# Designing a minibinder against a bacterial PIN domain-containing protein

The target is a bacterial PIN domain-containing protein.

Target sequence: MDYVTDTHSLVWYFTDDSRLSSNALNAFQTSETEGTVFVPAVVLAEIMFIARKGRITLSFDDTLKRIEESDNFEIAPLNAEILRTADKIEAELEMHDRIIVATALHYEASLITKDDILLKSGIVQTVW

Starting binder sequence: SDREDRDAVVAFVRKQGTEEAQAILQRLLAIHDEGVRLNDPGWFDKAYDLVDASEVGRRYLSLAFVVLAQAFAAFERRLAAQ

Backbone model:
Amino acid sequence: MDYVTDTHSLVWYFTDDSRLSSNALNAFQTSETEGTVFVPAVVLAEIMFIARKGRITLSFDDTLKRIEESDNFEIAPLNAEILRTADKIEAELEMHDRIIVATALHYEASLITKDDILLKSGIVQTVW
Amino acid sequence: SDREDRDAVVAFVRKQGTEEAQAILQRLLAIHDEGVRLNDPGWFDKAYDLVDASEVGRRYLSLAFVVLAQAFAAFERRLAAQ
């Protein structure tokens, strides 16, 4: 099973934060032996921004190192195919959420997210 | 390709974003292009500062993060080639 992570889920996983649900934690841990967790490029950029502001204890360099050291993570670049998919989503989503959902659609993956709008949307399979 | 991906970002923001988001995108692209032309890695901090100065919420952050992430990858490739 393949997954796409949003920003909060990835940060909470890497910092062992208890706000990460047991189902989300299980998705990350299961991917260590089977499948992939895709990290959208916009998620990495957001982590860089909030880390630089001191809003989280995880640094951008540590984030990249953890991804590089683990075989189960793959960076999902934002390409024309994902953007065209994002443009076709008929639900009213903000650009950030629209891109993350489109990434999950592109890779046929389940989205790890706490966001109630995305959980209830039915656009992609979600895990929380 | 990089050009196709760049054109797709512009098209996406034109359709999905506000006029302010479109203006910020053009400024981010200009900062990136100037930095690449001058071989000046300082463009990255300028792009970051533009986003940080904006009071517009998540909409601009998603767009800025796309440009910064793509530019960050290009910057890393240039450093590795030295």

All structures and binding effects described here come from computation, not from measurement.

## Binder helices 4 and 1

Q: Is the binder substitution Leu63 to Pro expected to enhance affinity, reduce it or leave it alone?

A: It is predicted to enhance affinity greatly, and this candidate becomes the best design so far. Leu63, in helix 4, has no steady contact with the target, whereas proline rests against the target's Met95 and Ile99. Proline often disrupts helices, but here its compact ring seems to suit the hydrophobic surface.

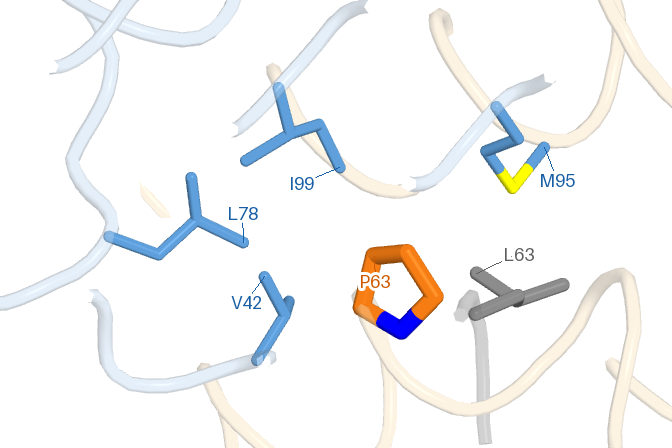
Leu63 to Pro, with the old side chain gray, the new one orange, and target Val42, Leu78, Met95 and Ile99 blue. Dashes in these pictures mark polar contacts in a single prediction; the text goes by what most predictions agree on, which may be fewer bonds.

Q: Is complex formation favoured or disfavoured by changing the binder's Arg58 to Gln?

A: Neither, by prediction, so arginine stays. In helix 4, Arg58 holds its positive charge near the target's similarly charged Lys53, and glutamine replaces that pairing with a hydrogen bond. This looks helpful, but water may screen the repulsion and compete for the new bond.

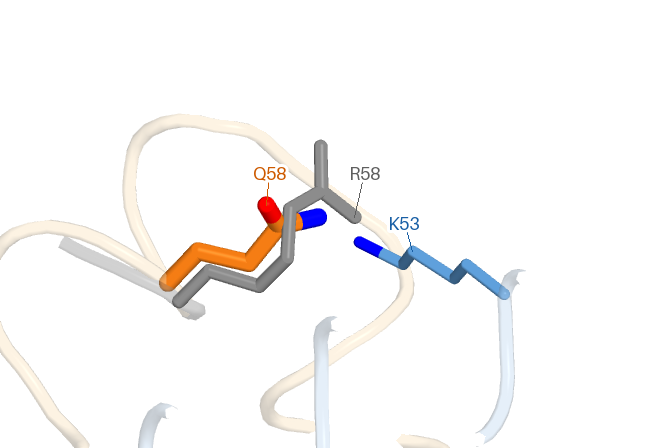
Arg58 to Gln, beside target Lys53.

Q: Does binding survive intact when the binder's Val9 changes to Ser?

A: No, predicted binding weakens, and valine is kept. Val9, in helix 1, lies against the target's Leu83, which the smaller, polar serine hardly reaches. Losing this hydrophobic contact probably costs more than is gained elsewhere, where binder Phe65 meets target Phe49.

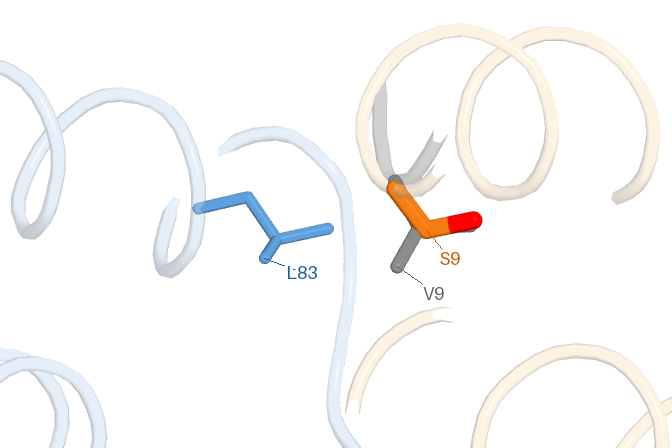
Val9 to Ser, beside target Leu83.

Q: Would changing Pro63 to Phe compromise the binder's hold on the target?

A: Yes, the modelled hold is far weaker, so proline remains. Phenylalanine keeps contact with the target's Ile99 but leaves Met95 for Val42 and Leu78. Further along helix 4, binder Val66 parts from target Val42, and binder Gln70 loses its hydrogen bond to the target's Leu78 backbone. Binder Arg58 gains contact with target Phe49 and Lys53 but nears the like charge of Arg55. The bulky ring may be pushing the helix out of position.

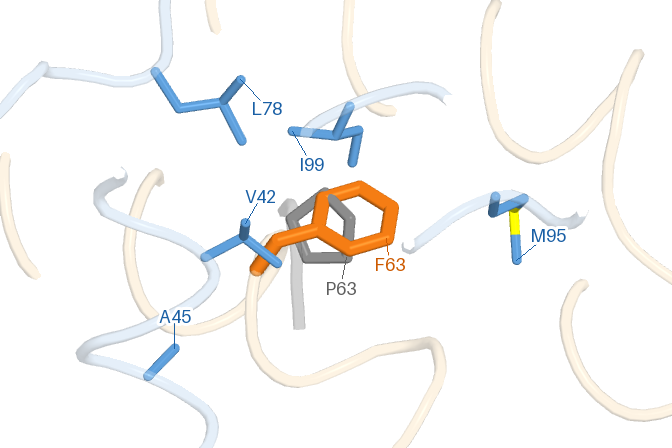
Pro63 to Phe, among target Val42, Ala45, Leu78, Met95 and Ile99.

## Binder helices 2 and 3

Q: Does changing its His32 to Tyr make this a better binder?

A: Yes, it is predicted to, and the candidate becomes the best design so far. Neither residue at this helix 2 position touches the target steadily, so the contacts do not explain the gain. An effect on the binder's own fold is one possibility.

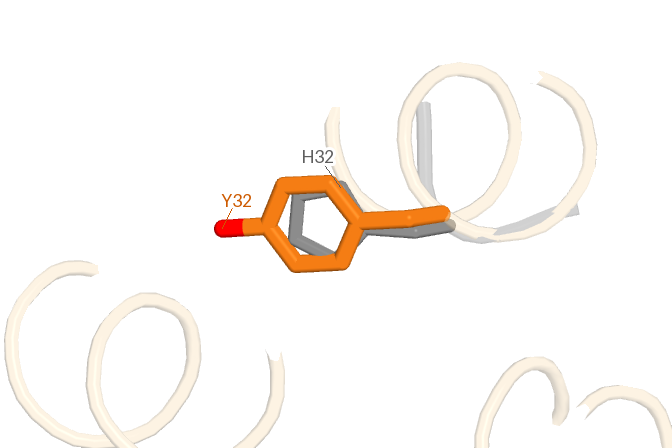
His32 to Tyr, with no target residue near enough to draw.

Q: How should the effect of the binder substitution Val51 to Ala on affinity be categorised?

A: As a large predicted reduction, and valine stays. Val51, in helix 3, presses on the target's Phe49, while alanine scarcely grazes it. Valine's branched side chain probably covers part of the aromatic ring that a lone methyl group cannot.

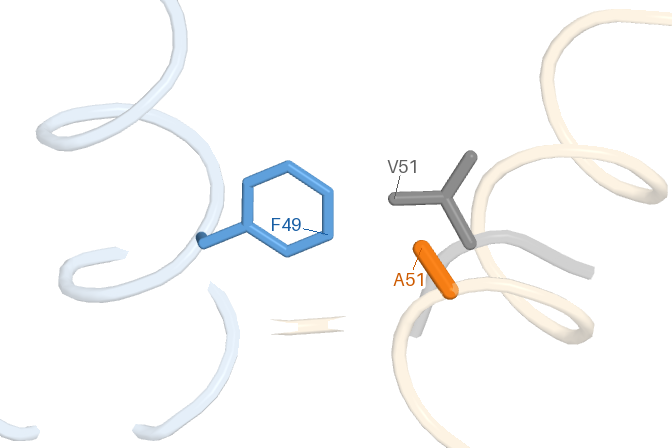
Val51 to Ala, beside target Phe49.

## The contact face of binder helix 1

Q: Does changing the binder's Gln16 to Glu favour or disfavour the complex?

A: Neither; computed complex formation is about the same, and glutamine is retained. Both residues touch the target's Met95. Glutamate turns a hydrogen bond with target Arg98 into a salt bridge, but also brings negative charge close to target Asp87. The attraction and repulsion may cancel.

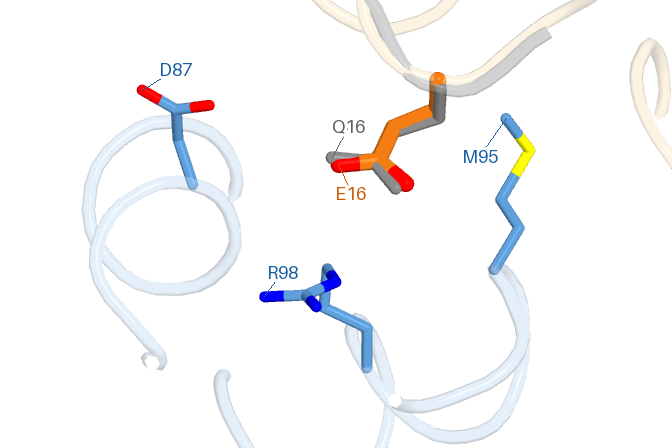
Gln16 to Glu, with target Asp87, Met95 and Arg98.

Q: Does binding withstand the binder substitution Glu4 to Asn?

A: Yes, predicted binding is essentially intact, though without a gain the substitution is not adopted. Glu4 touches the target's Ala80 and forms a salt bridge with its Arg84, and asparagine largely gives up both. The bridge may be worth little, as is common for charge pairs exposed to water.

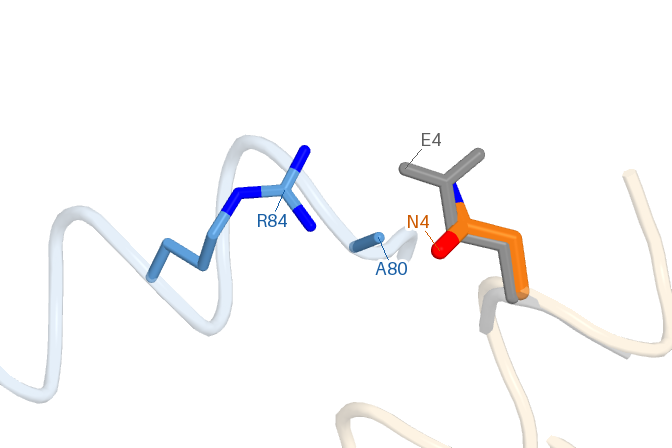
Glu4 to Asn, with target Ala80 and Arg84.

Q: Is changing Phe12 to Trp likely to loosen the binder's grip?

A: Yes, a looser grip is predicted, and phenylalanine stays. Phe12 nestles among the target's Leu83, Ala86, Asp87, Met95, Arg98 and Ile99, while tryptophan keeps only Leu83, Met95 and Ile99. The binder's Ala8, Lys15 and Pro63 also lose touch with target Leu83, Asp87 and Met95, respectively. The larger ring seems to fit the pocket poorly and to lift nearby residues away.

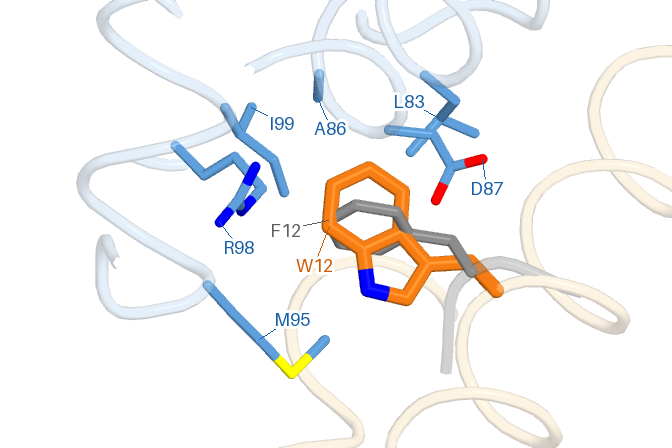
Phe12 to Trp, among target Leu83, Ala86, Asp87, Met95, Arg98 and Ile99.

## The target's Leu78 loop and Phe49 helix

Q: Is the binder improved by changing its Gln70 to Met?

A: No, it is predicted to be worse, so glutamine is kept. Gln70, in helix 4, leans on the target's Pro77 and hydrogen bonds to the backbone of its Leu78. Methionine is similar in length and preserves the Pro77 contact, but it has no amide to make the bond, which probably explains the loss.

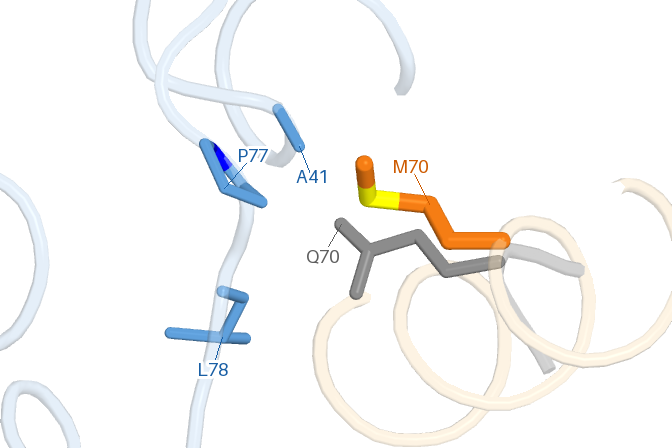
Gln70 to Met, with target Ala41, Pro77 and Leu78.

Q: Is the binder substitution Tyr48 to Ala affinity-enhancing, affinity-reducing or affinity-neutral?

A: Affinity-neutral in the prediction, and tyrosine remains. Tyr48, in helix 3, spreads across the target's Met48, Phe49 and Arg52, whereas alanine reaches only Phe49. New contacts may compensate: binder Asp49 forms a salt bridge with target Arg52, and binder Phe65 settles against target Phe49.

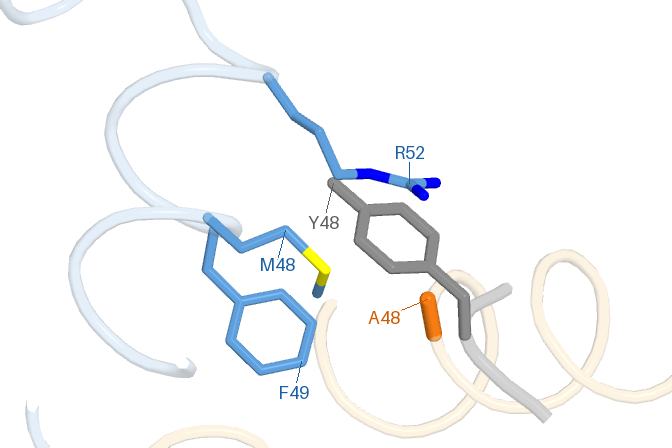
Binder Tyr48 to Ala, with target Met48, Phe49 and Arg52.

Q: Is formation of the complex helped or hindered by changing the binder's Gln70 to Phe?

A: It is predicted to be strongly hindered, and the candidate is set aside. The ring touches the target's Ala41 and Ile75 as well as Pro77, but the hydrogen bond to its Leu78 backbone disappears. Binder Lys15 also stops resting against target Asp87. As with methionine, nonpolar contact appears unable to replace that bond, and the extra bulk may add to the cost.

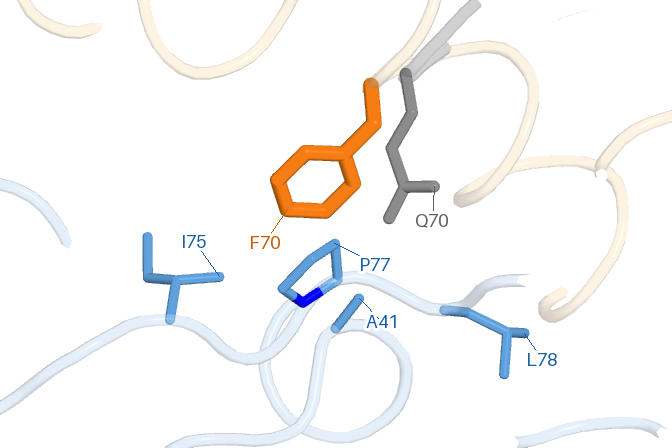
Gln70 to Phe, with target Ala41, Ile75, Pro77 and Leu78.

Q: Does binding survive the combined binder substitutions Arg6 to Ile, Ser62 to Ile and Glu76 to Gln?

A: Yes, and it is predicted to improve, so all three enter the best design so far. In helix 4, Ser62 hydrogen bonds to the target's His96, while isoleucine lies against both His96 and Phe49. Binder Pro63 gains contact with target His96 and binder Phe65 with target Phe49, although binder Val66 leaves target Val42.

Binder positions 6 and 76, in helices 1 and 4, have no steady target contact before or after. Better coverage of the target's aromatic rings is a plausible cause, but no substitution is tested alone, so the credit belongs to the group.

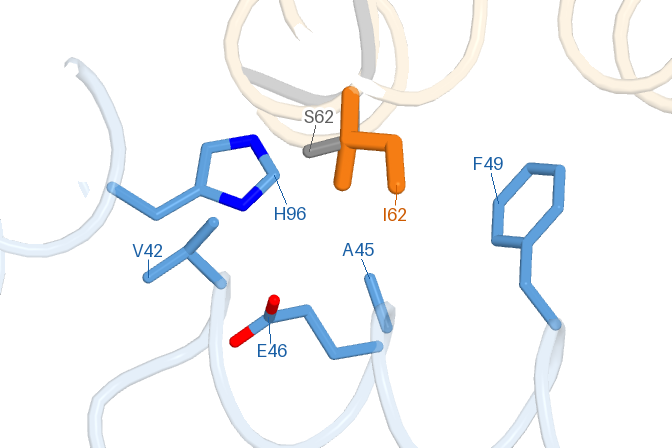
Ser62 to Ile, with target Val42, Ala45, Glu46, Phe49 and His96.

## Around the target's Ala80

Q: Would changing Asp5 to Phe undermine the binder's hold?

A: Yes, the hold is expected to weaken, and aspartate stays. Asp5, in helix 1, touches the target's Asn79 and hydrogen bonds to its Ala80 backbone. Phenylalanine meets target Leu78 and Asn79 but cannot make that bond. Binder Glu4 and Ala8 also come away from target Ala80, and Glu4 loses its salt bridge to target Arg84. This end of the helix seems to lose its anchor, despite a new backbone hydrogen bond between binder Arg59 and target His96 elsewhere.

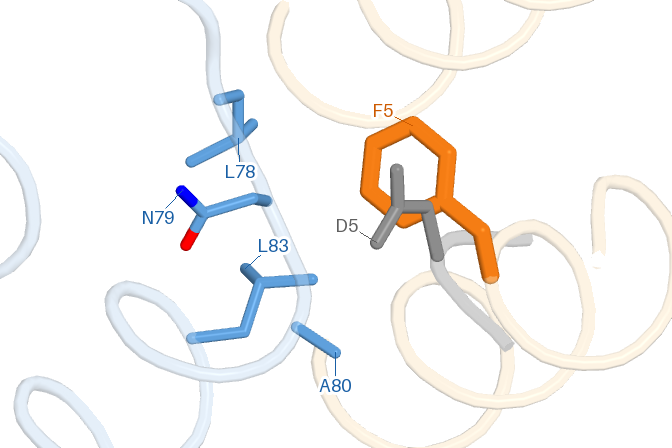
Asp5 to Phe, with target Leu78, Asn79, Ala80 and Leu83.

Q: Does the binder get better when it takes on Asp5 to Ala, Ala8 to Tyr and Pro63 to Val together?

A: No, it is computed to be worse, and none is carried forward. Ala5 lacks the hydrogen bond to the target's Ala80 backbone and only brushes that region. Tyr8 keeps target Leu83 but trades Ala80 for Arg84, and Val63 keeps target Met95 but loses His96 and Ile99. Binder Val9 and Lys15 no longer rest on target Leu83 and Asp87, respectively, though binder Gln70 gains contact with target Leu78. The decline cannot be assigned to any one substitution.

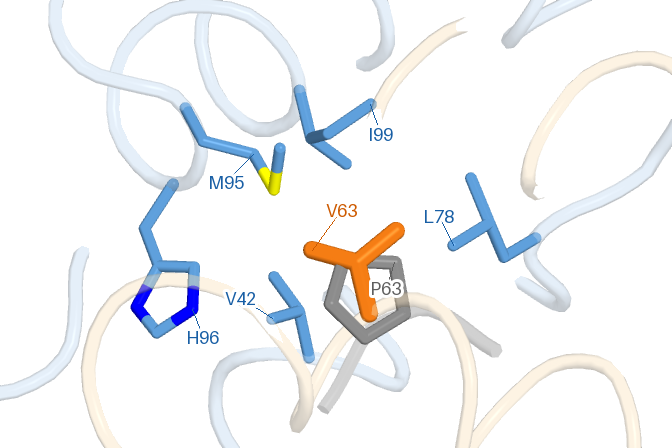
Pro63 to Val, with target Val42, Leu78, Met95, His96 and Ile99.

## Around the target's Met95, Asp87 and Met48

Q: Does the binder substitution Tyr60 to Lys raise affinity, lower it or leave it level?

A: Predicted affinity stays about level, and tyrosine is retained. Both residues reach the target's Met95 from helix 4, so lysine's hydrocarbon stem can apparently stand in for the ring. Binder Phe12 loses contact with target Asp87 at no evident cost.

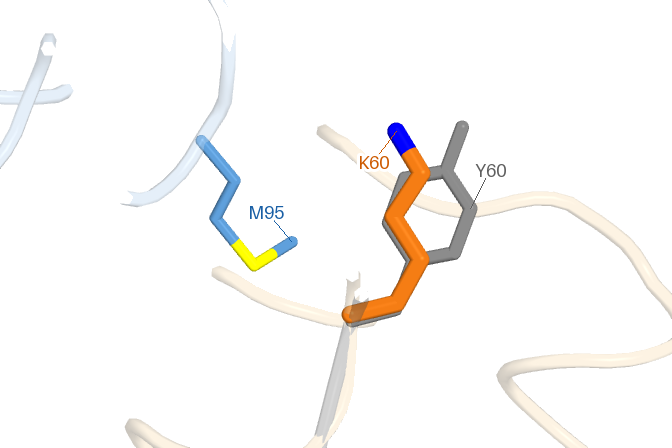
Tyr60 to Lys, beside target Met95.

Q: Is the complex favoured or disfavoured when the binder's Gln16 changes to Phe?

A: Neither, as modelled, so glutamine stays. Phenylalanine gives up the hydrogen bond to the target's Arg98 but lies against both Arg98 and Asp87. Binder Phe12 parts from target Asp87, while a backbone hydrogen bond appears between binder Arg59 and target His96. Together with the glutamate candidate, this suggests that position 16 accepts quite different chemistries.

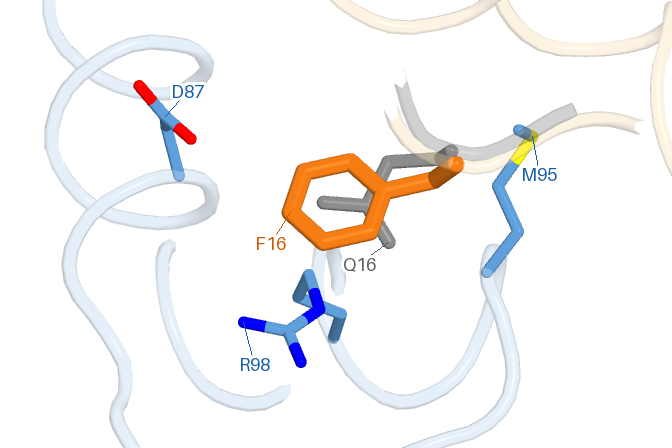
Gln16 to Phe, with target Asp87, Met95 and Arg98.

Q: Is binding preserved after changing the binder's Phe44 to Ala?

A: Yes, it is predicted to be much the same, and the best design so far is unchanged. Phe44, in helix 3, touches the target's Met48, while alanine makes no lasting contact. The binder's Tyr48 to Ala substitution also gives up Met48 without penalty, suggesting that neither contact is essential by itself.

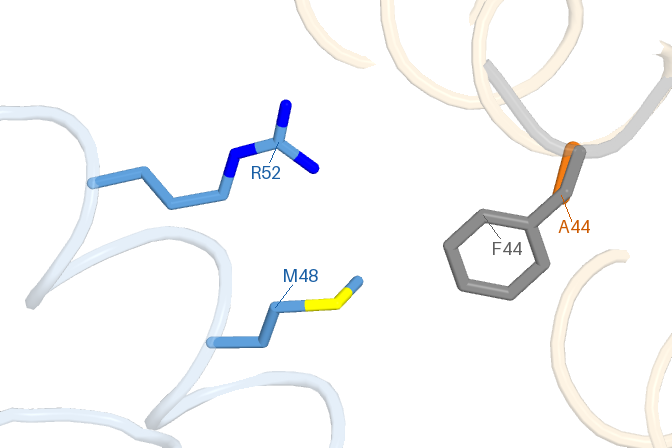
Phe44 to Ala, with target Met48 and Arg52.

Q: Would changing Lys15 to Asn compromise the binder's hold?

A: Unlikely; the predicted hold stays about the same, and lysine is kept. Lys15, in helix 1, rests against the target's Asp87 and forms a salt bridge with it. Asparagine maintains the contact and offers a hydrogen bond instead, so a neutral polar partner appears sufficient.

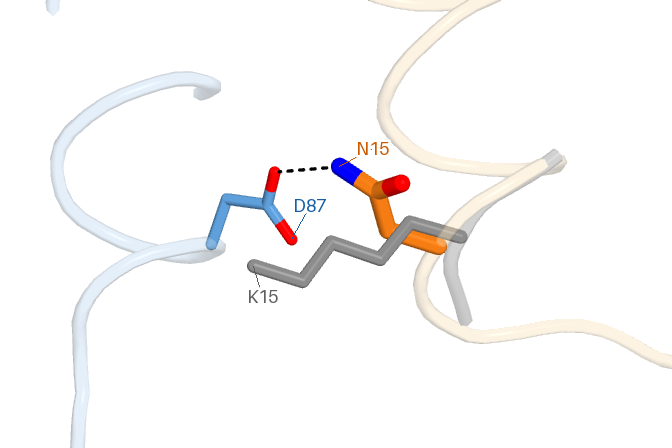
Lys15 to Asn, beside target Asp87.

## The whole interface

The best design overall carries Arg6 to Ile, His32 to Tyr, Ser62 to Ile, Leu63 to Pro and Glu76 to Gln. It is predicted to bind far better than the starting design, and its interface is modelled with confidence.

Final binder sequence: SDREDIDAVVAFVRKQGTEEAQAILQRLLAIYDEGVRLNDPGWFDKAYDLVDASEVGRRYLIPAFVVLAQAFAAFQRRLAAQ

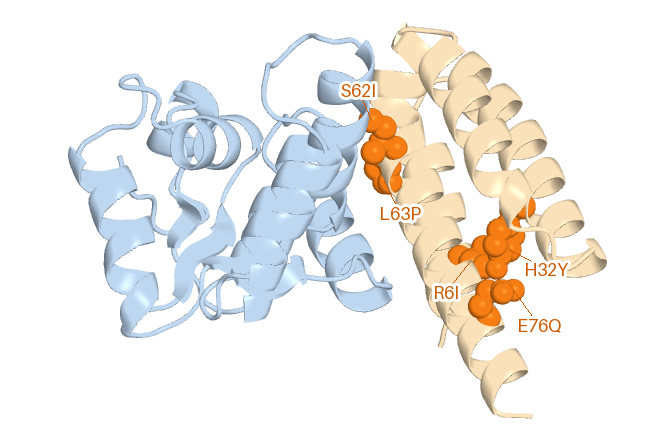
The final complex, with the target pale blue, the binder pale orange and the side chains that differ from the start as orange spheres.

The predictions favour hydrophobic side chains of closely matched size. On the binder, these are Phe12 in the pocket lined by the target's Leu83, Met95 and Ile99, compact Pro63 against target Met95 and Ile99, Val9 on target Leu83, and Val51 on target Phe49. Binder Ile62 is favoured as part of a group of substitutions, and Tyr32 for reasons the contacts do not reveal.

They also favour polar side chains that hydrogen bond to the target's backbone: binder Asp5 to target Ala80, and binder Gln70 to target Leu78. Binder positions 4, 15, 16, 44, 48, 58 and 60 tolerate the substitutions tried, at least one at a time.

For predicted binding, the changes to avoid in the binder are shrinking Val9 or Val51, enlarging Phe12 or Pro63, and trading the hydrogen bonds of Asp5 or Gln70 for hydrophobic bulk.